# Shaping an antibody around a histidine on a DUF504 protein

A histidine, flanked by threonine and valine, sits where a loop runs into a strand on our target, a DUF504 domain-containing protein from Methanoculleus. Charged side chains lie around it.

Target sequence: MRTSHRLLLRLYHDPGYDFSRVEIEYVDRGAPGDRSTVQGDRVLALDAQYLEVDAGTHVASIPYHRVRRILYDGGTVWERGAPPAAGRGKPEGP

Starting antibody Fv: VH: QVQLQQPGAELVKPGASVKLSCKASGYTFDNQLIHWVKQRPGRGLEWIGRIATVNDRTAYNEKFKSKATLTVDKPSSTAYMALSSLTSADSAVYYCARVRYRGDEWDMYWGQGTTLTVSS VL: QAVVTQESALTTSPGETVTLTCRSSTGAVTTSQGPNWVQEKPDHLFTGLIGGTSNRIPGVPARFSGSLIGDKAALTITGGQTEDEAIYFCALIYDNHLVFGGGTKLTVL

This is the structural model for those sequences.
């Protein structure tokens, strides 16, 4: 299981977090900088292979390896290529 | 083969209600956004709204909020649009459509449309 | 209330390149508005052409391409054919809502 997928599952299921405060940045070919951001309240499902997103016109099935950054309350809590946050506590935000 | 099956025509009287169906076949009906679109001659396409099949969440065009109600029946793989308090302005062709992005590929399918005639 | 504007009609000839445009009343069209293009042929036959600004739907001929040009979304048909005579609609996203343009009637003479 990818670390991005594991973190998203924790943010979604742990009652200490509010998933509507999550933002997910992912690779999106054709978008500015080939990046797009989706709010946590647009996430339809966290499936085994895909993050399923309500992208407005369509369902986007985003493989977890395309996730570049996860934010909580506007602060980065995970980023591809960075060391994962330690322990079971909330990541430090701004 | 992916299809969105709609009845060809409906004839109803003013003041009545109607429930239009859109049955999916040829694919799994979970995690879809089903859109509904109205077409009248010379008026182009009007987006009515859409429904997410996984959690029944909807978004509506403000013009249609008091007119249309979108629902899904997952066991039958069918999306529905109920139209209330019908008038002659509701006579149109109504389409359902699905758009999906997976594996760097886009899919888009339109139903054949239901011609609704509201006549006394 | 956002309005999406398209040319009402365009005429082209077989083999020619034609570009259809899609303008937003709120400002420049962005990729985040997810410009979609659909083709309507006689008897209400709708075919999706382009999703997400420039992504050709599988099975759509390579002569169809989508882009942003200046402040507008664009559908370009390179080397148009007689069977491309149709009505072309664009759609843009505004938050959770989709708005269609009025459609462009393309005539191929």
């Amino acid at each position: 299981m990818r670390t991005s997928h594991r973190l998203l599952l924790r943010l979604y299921h742990d009652p200490g977090y509010d998933f509507s405060r999550v933002e997910i940045e992912y690779v999106d070919r054709g978008a500015p900088g080939d990046r797009s951001t989706v709010q946590g309240d647009r996430v339809l499902a966290l499936d085994a292979q895909y993050l399923e997103v309500d992208a407005g016109t369509h369902v986007a099935s985003i493989p977890y390896h395309r996730v570049r950054r996860i934010l909580y309350d506007g602060g980065t809590v995970w980023e591809r290529g960075a060391p994962p946050a330690a322990g079971r506590g909330k990541p430090e935000g701004p | 083969q992916v299809q969105l099956q709609q009845p060809g025509a409906e004839l109803v009287k003013p003041g009545a209600s109607v429930k239009l169906s859109c049955k999916a076949s040829g694919y799994t009906f979970d995690n879809q956004l089903i859109h509904w679109v109205k077409q009248r001659p010379g008026r182009g396409l009007e987006w009515i709204g859409r429904i997410a099949t996984v959690n029944d969440r909807t978004a509506y065009n403000e013009k249609f909020k008091s007119k249309a109600t979108l629902t899904v029946d997952k066991p039958s793989s069918t999306a529905y649009m109920a139209l209330s308090s019908l008038t002659s302005a509701d006579s149109a062709v109504y389409y359902c459509a699905r758009v999906r992005y997976r594996g760097d590929e886009w899919d888009m399918y339109w139903g054949q449309g239901t011609t609704l005639t509201v006549s006394s | 209330q956002a309005v999406v504007t398209q040319e009402s009609a365009l005429t082209t000839s077989p083999g020619e390149t034609v570009t259809l445009t899609c303008r937003s009343s709120t400002g420049a069209v962005t990729t985040s508005q997810g410009p979609n293009w659909v083709q309507e042929k006689p008897d209400h036959l709708f075919t999706g052409l382009i999703g997400g600004t420039s992504n050709r739907i599988p099975g759509v001929p390579a002569r169809f391409s989508g882009s942003l040009i200046g402040d507008k979304a664009a559908l370009t048909i390179t080397g148009g054919q007689t069977e491309d005579e149709a009505i072309y609609f664009c759609a843009l996203i505004y938050d959770n809502h989709l708005v269609f343009g009025g459609g462009t009637k393309l005539t191929v003479l």

Every structure here is predicted, and every ranking comes from computed interfaces rather than measured binding. Numbering runs sequentially along each chain, not by an antibody scheme. Antibody residues are marked heavy or light; all others, including that histidine, His58, are the target's. Each round modifies the parent sequence, the best design so far.

## Round 1

What do heavy R57Y and R102Y do together? Heavy Arg57 grazes Asp41, while heavy Arg102 packs against Tyr50 and Ser61, hydrogen-bonds to Ser61 and salt-bridges Glu52.

The variant ranks far lower, with no reliable pose. Losing the charge that faces Glu52 may contribute.

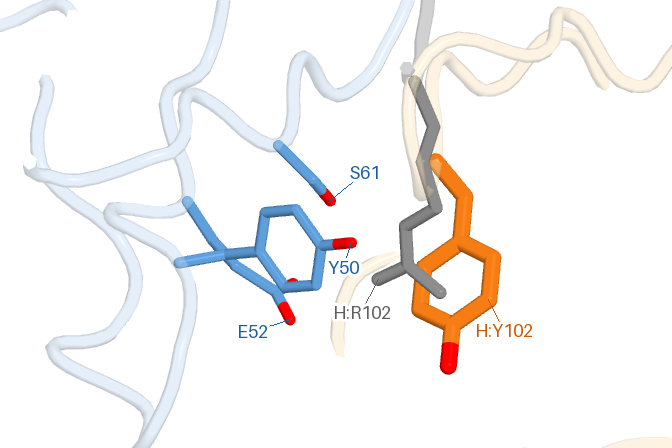
Heavy R102Y near Tyr50, Glu52 and Ser61, with the old side chain gray, the new one orange and target residues blue. Each close-up shows one of several predicted models, with close polar atoms joined by dashes; the text goes by what most predictions agree on, which may be fewer bonds.

## Round 2

How about heavy L33E with W106M? Heavy Leu33 rests against Asp54, His58 and Val59, and heavy Trp106 against His58.

This pair ranks far lower and cannot be placed confidently. Glutamate may repel Asp54, and methionine offers His58 no ring.

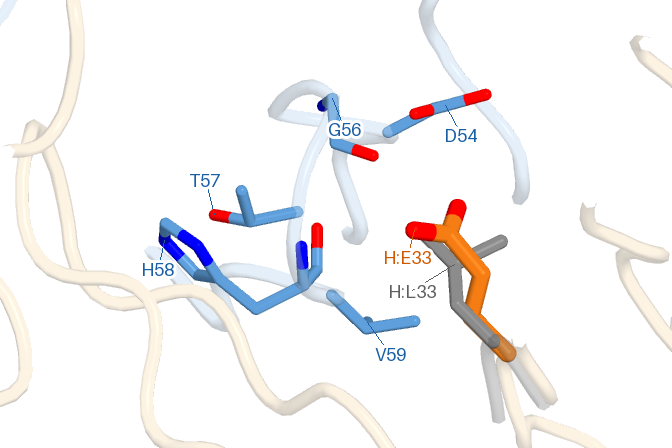
Heavy L33E, overlaid on the parent's pose, near Asp54, His58 and Val59.

## Round 3

What follows from heavy N55L and R102W? Heavy Asn55 brushes Leu44; heavy Arg102 has its contacts with Tyr50, Glu52 and Ser61.

The result ranks far lower, its pose uncertain. Like tyrosine, tryptophan cannot salt-bridge Glu52, though neither was tested alone.

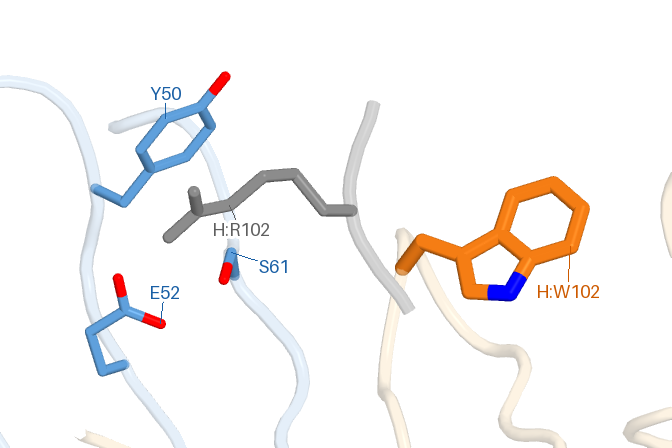
Heavy R102W, overlaid on the parent's pose, near Tyr50, Glu52 and Ser61.

## Round 4

Where do heavy L33I and Y101K take us? Heavy Leu33 touches Asp54, His58 and Val59. Heavy Tyr101 lies against His58 and pairs its backbone with Val59 and Ser61.

The design ranks higher and becomes the parent sequence. Isoleucine adds Thr57 to its packing, while lysine keeps the backbone bonds and salt-bridges Asp28; either could help. Heavy Arg100 also takes over the bonds to Glu52 and Ser61 from heavy Arg102.

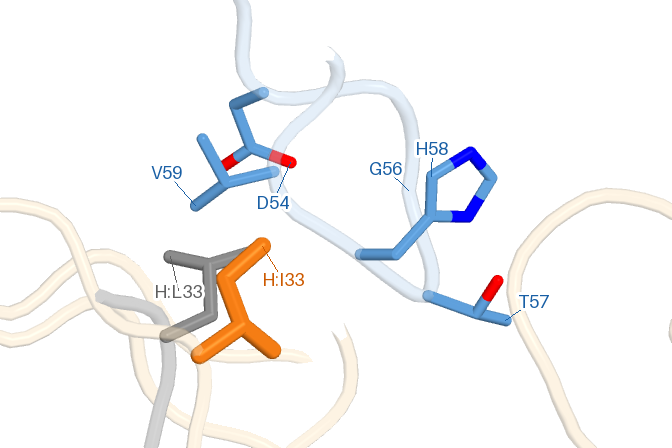
Heavy L33I beside Asp54, Thr57, His58 and Val59.

## Round 5

What happens with heavy D104Y and light L98E? Heavy Asp104 now salt-bridges Arg29 and Arg66, and light Leu98 skims Thr57.

The combination ranks lower. Tyrosine packs against both arginines and bonds to Arg29's backbone, and glutamate packs against Thr57. These contacts probably fail to repay two lost salt bridges.

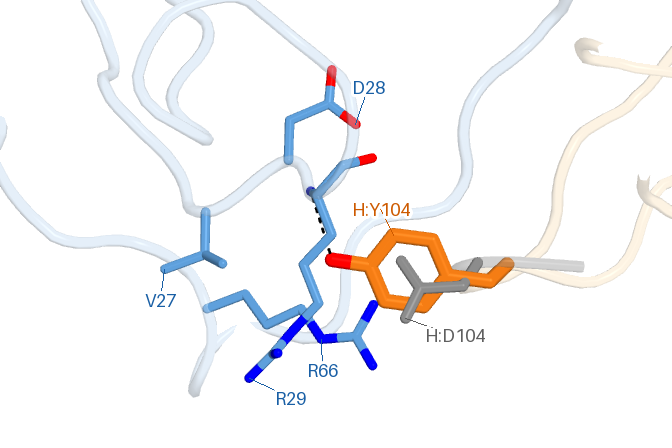
Heavy D104Y beside Arg29 and Arg66.

## Round 6

How do heavy K101G and light S32Y fare? Heavy Lys101 binds Asp28 and the backbone of Val59 and Ser61. Light Ser32 nestles against Gly30 and Ala31, bonding to Gly30's backbone.

They rank far lower, without a dependable pose. Glycine forfeits a salt bridge and may loosen its loop, while tyrosine may crowd Gly30.

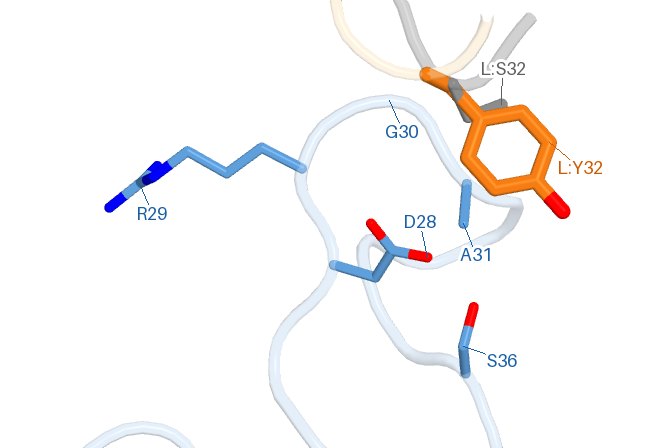
Light S32Y near Arg29, Gly30 and Ala31.

## Round 7

What of heavy R100L with light L98V? Heavy Arg100 salt-bridges Glu52, packs against Val59 and hydrogen-bonds to Ser61; light Leu98 just reaches Thr57.

This variant ranks lower. The new leucine only grazes His58 and Val59, and the valine remains marginal, so the lost polar contacts are the likelier cause.

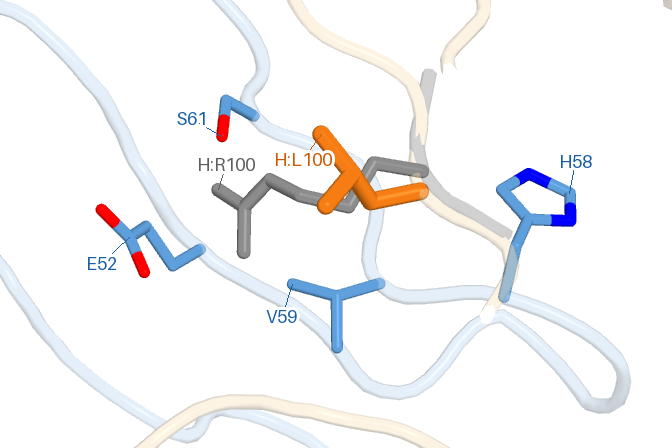
Heavy R100L near Glu52, His58, Val59 and Ser61.

## Round 8

Suppose we combine heavy R100V and K101E? The existing side chains pair with Glu52 and Asp28, respectively.

No trustworthy pose emerges, and the design ranks far lower. Neither replacement can keep its salt bridge, and glutamate would likely repel Asp28.

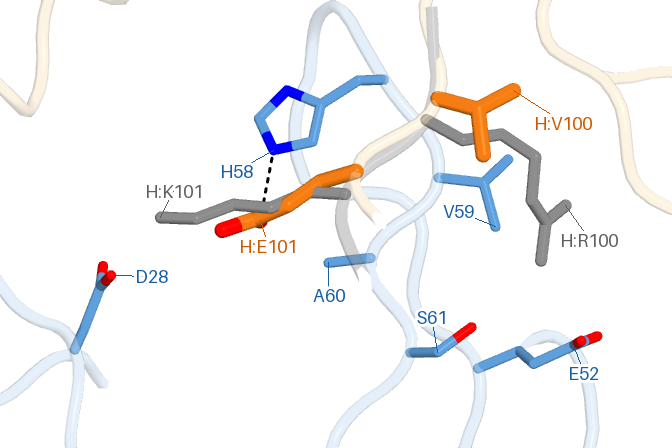
Heavy K101E and R100V near Asp28, Glu52, Val59 and Ser61.

## Round 9

What comes of heavy N31Y and R57Q? Heavy Asn31 now only brushes Leu44, Ala45 and Val59. Heavy Arg57 bonds to Asp41's backbone and packs against Arg42, despite their like charges.

The pair ranks lower. Tyrosine packs against Leu44 and Ala45, but glutamine merely skims Asp54, so the lost arginine contacts may outweigh the gain.

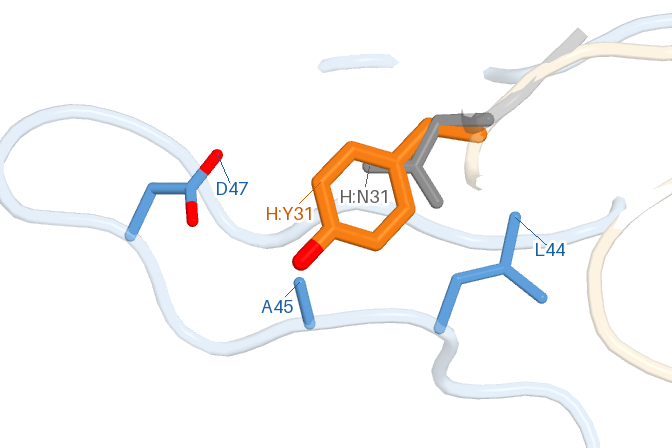
Heavy N31Y beside Leu44, Ala45 and Asp47.

## Round 10

How do heavy D104N and light T31G compare with the parent sequence? Heavy Asp104 bridges Arg29 and Arg66, while light Thr31 grazes Arg29 and Gly30.

They rank lower. Asparagine manages only a hydrogen bond to Arg66, and light Ser32 loses Gly30. Alongside round 5, this suggests that the arginines prefer a negative partner.

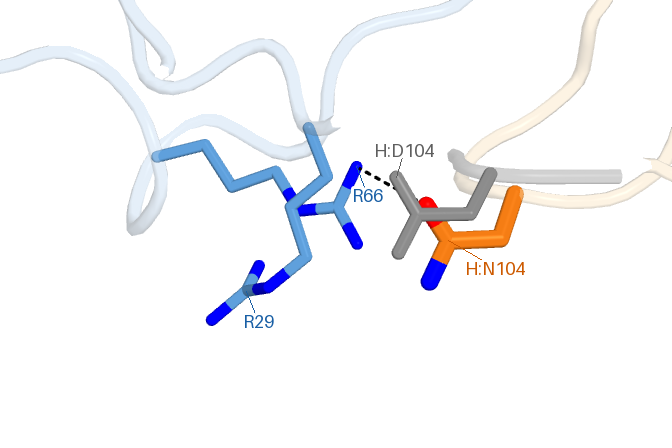
Heavy D104N beside Arg29 and Arg66.

## Round 11

What if we make heavy R57D and light N96L? Heavy Arg57 contacts Asp41 and Arg42; light Asn96 brushes Gly56 and Thr57.

The design ranks lower, although aspartate salt-bridges Arg42 and leucine packs against Gly56. The aspartate also loses the Asp41 bond and approaches Asp54, which may offset its gain.

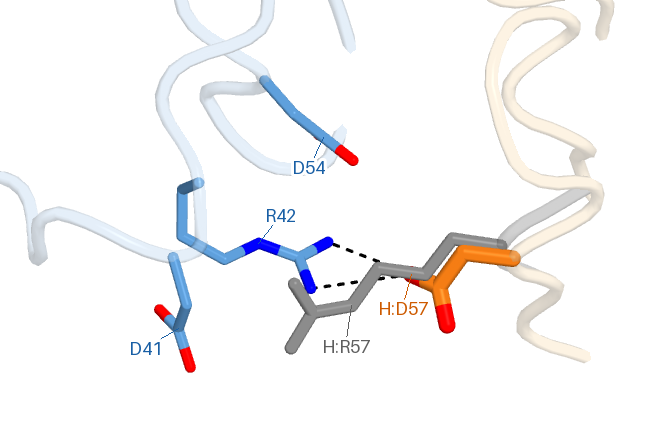
Heavy R57D among Asp41, Arg42 and Asp54.

## Round 12

What do heavy N31R and K101R bring? Heavy Asn31 lightly touches Leu44, Ala45 and Val59. Heavy Lys101 holds Asp28 and the backbone of Val59 and Ser61.

Together they rank higher, giving a new parent sequence. Heavy Arg31 packs against Ala45 and salt-bridges Asp47 and Glu52, plausibly suiting this acidic patch. Heavy Arg101 keeps lysine's contacts and adds a bond to Arg29's backbone, so either may contribute.

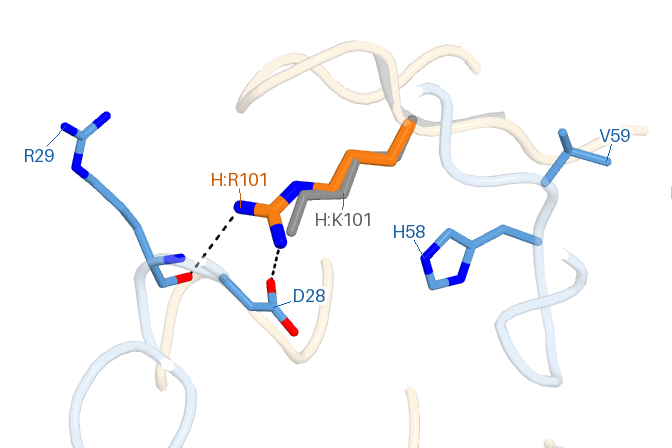
Heavy K101R near Asp28, Arg29, His58 and Val59.

## Round 13

Now, what about heavy A52N, heavy R101K and light Q33N? Heavy Ala52 grazes Asp54, and heavy Arg101 contacts Asp28, Arg29, Val59 and Ser61. Light Gln33 has no steady partner.

The trio ranks higher and is carried forward. Heavy Asn52 hydrogen-bonds to Asp54, a plausible source of the gain. Lysine gives up only the Arg29 bond, and light Asn33 still lacks a partner.

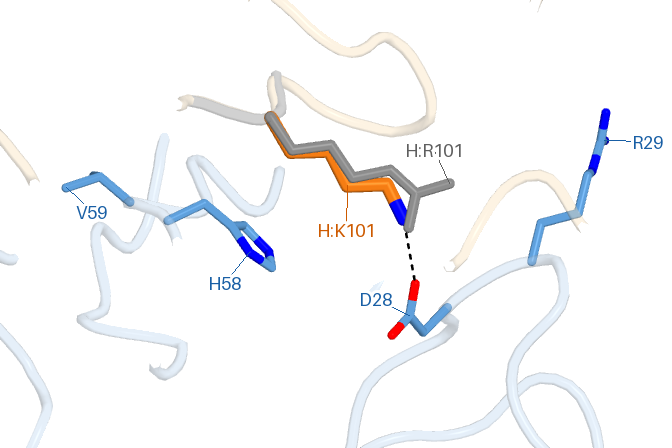
Heavy R101K near Asp28, Arg29, His58 and Val59.

## Round 14

How do heavy R57E and light H97S play out? Heavy Arg57 now simply lies near the like-charged Arg42, and light His97 skims Thr57.

The ranking is about level, so the parent sequence stays. Serine remains marginal. Glutamate salt-bridges Arg42 but nears Asp54, apparently trading one repulsion for another.

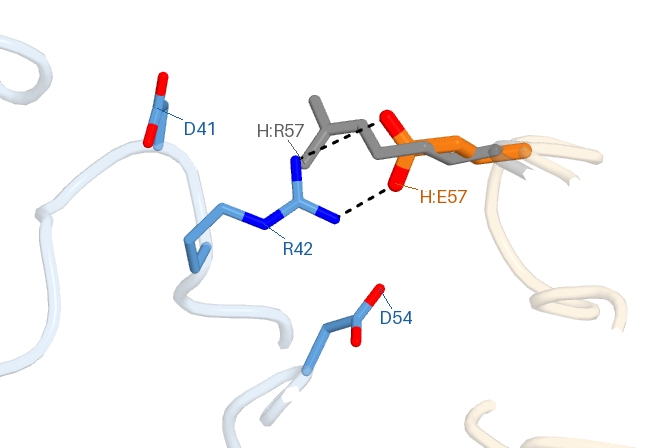
Heavy R57E among Asp41, Arg42 and Asp54.

## Round 15

What results from heavy Q32F, R100W and W106N? Heavy Gln32 brushes Val59, heavy Arg100 engages Glu52, Val59 and Ser61, and heavy Trp106 rests against His58.

This set ranks far lower. Phenylalanine adds little, the new tryptophan keeps Val59 and Ser61 but loses Glu52, and asparagine scarcely reaches His58. Heavy Arg31 also loses Glu52, and heavy Val99 its backbone bond to Val59. These losses probably add up.

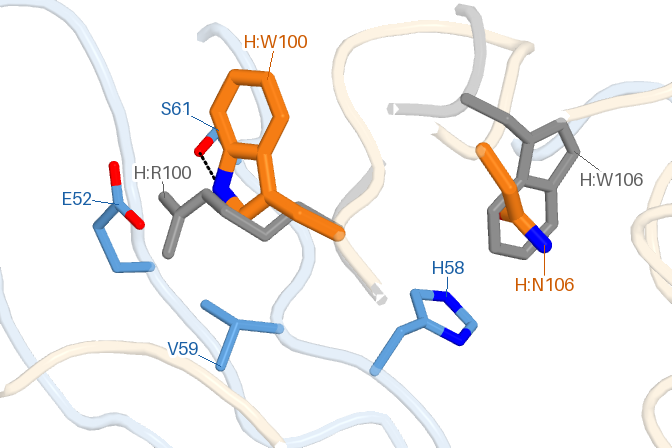
Heavy R100W and W106N near Glu52, His58, Val59 and Ser61.

## Round 16

What changes with heavy V99L and light I93A? Heavy Val99 packs against His58 and bonds to Val59's backbone; light Ile93 packs against Thr57.

The pair ranks higher and is kept. Leucine retains valine's contacts and also reaches Thr57, which alanine still touches. Light Asp95 gains a backbone bond to Thr57, though some bonds to Ser61 and Gly30 disappear. Redistributing bulk may let the Thr57 loop sit more snugly.

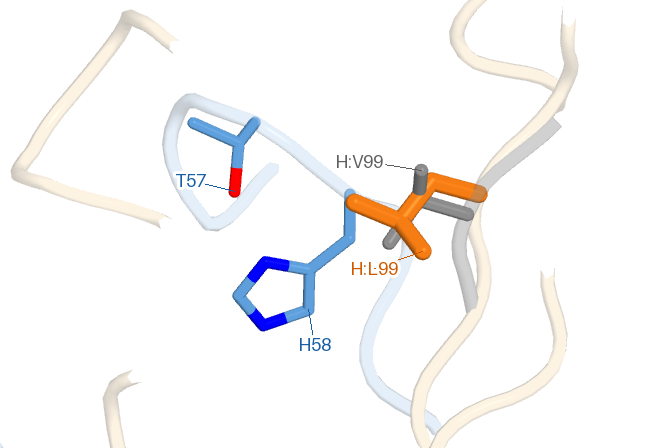
Heavy V99L beside Thr57 and His58.

## What this target wants

The round 16 design is the overall best, ranking far higher than the start with a confidently predicted interface. It carries heavy N31R, L33I, A52N, V99L and Y101K, plus light Q33N and I93A.

Its sequence: VH: QVQLQQPGAELVKPGASVKLSCKASGYTFDRQIIHWVKQRPGRGLEWIGRINTVNDRTAYNEKFKSKATLTVDKPSSTAYMALSSLTSADSAVYYCARLRKRGDEWDMYWGQGTTLTVSS VL: QAVVTQESALTTSPGETVTLTCRSSTGAVTTSNGPNWVQEKPDHLFTGLIGGTSNRIPGVPARFSGSLIGDKAALTITGGQTEDEAIYFCALAYDNHLVFGGGTKLTVL

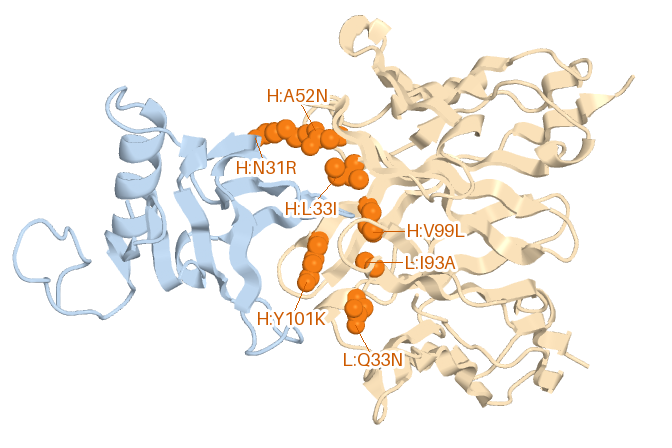
The whole final complex, with the target pale blue, the antibody pale orange and side chains that differ from the start as orange spheres.

Because substitutions always came in groups, individual preferences remain inferences. The predictions favor hydrophobic packing around Thr57 and His58, supplied by heavy Ile33, Leu99 and Trp106, with a small light Ala93 alongside. Backbone bonds from heavy Leu99 and Lys101 secure the strand at Val59 and Ser61.

Around that core, they favor matched charges: heavy Arg31 for Asp47 and Glu52, heavy Arg100 for Glu52, lysine or arginine at heavy 101 for Asp28, and heavy Asp104 for Arg29 and Arg66. Asp54 pairs with heavy Arg50 and Asn52.

They disfavor designs that remove these salt bridges, put an acid at heavy 33 or 101, shrink heavy Trp106, or place an aromatic ring at heavy 102 or light 32. Reversing the charge at heavy 57 brings no predicted gain, probably because an acid that reaches Arg42 also meets Asp54.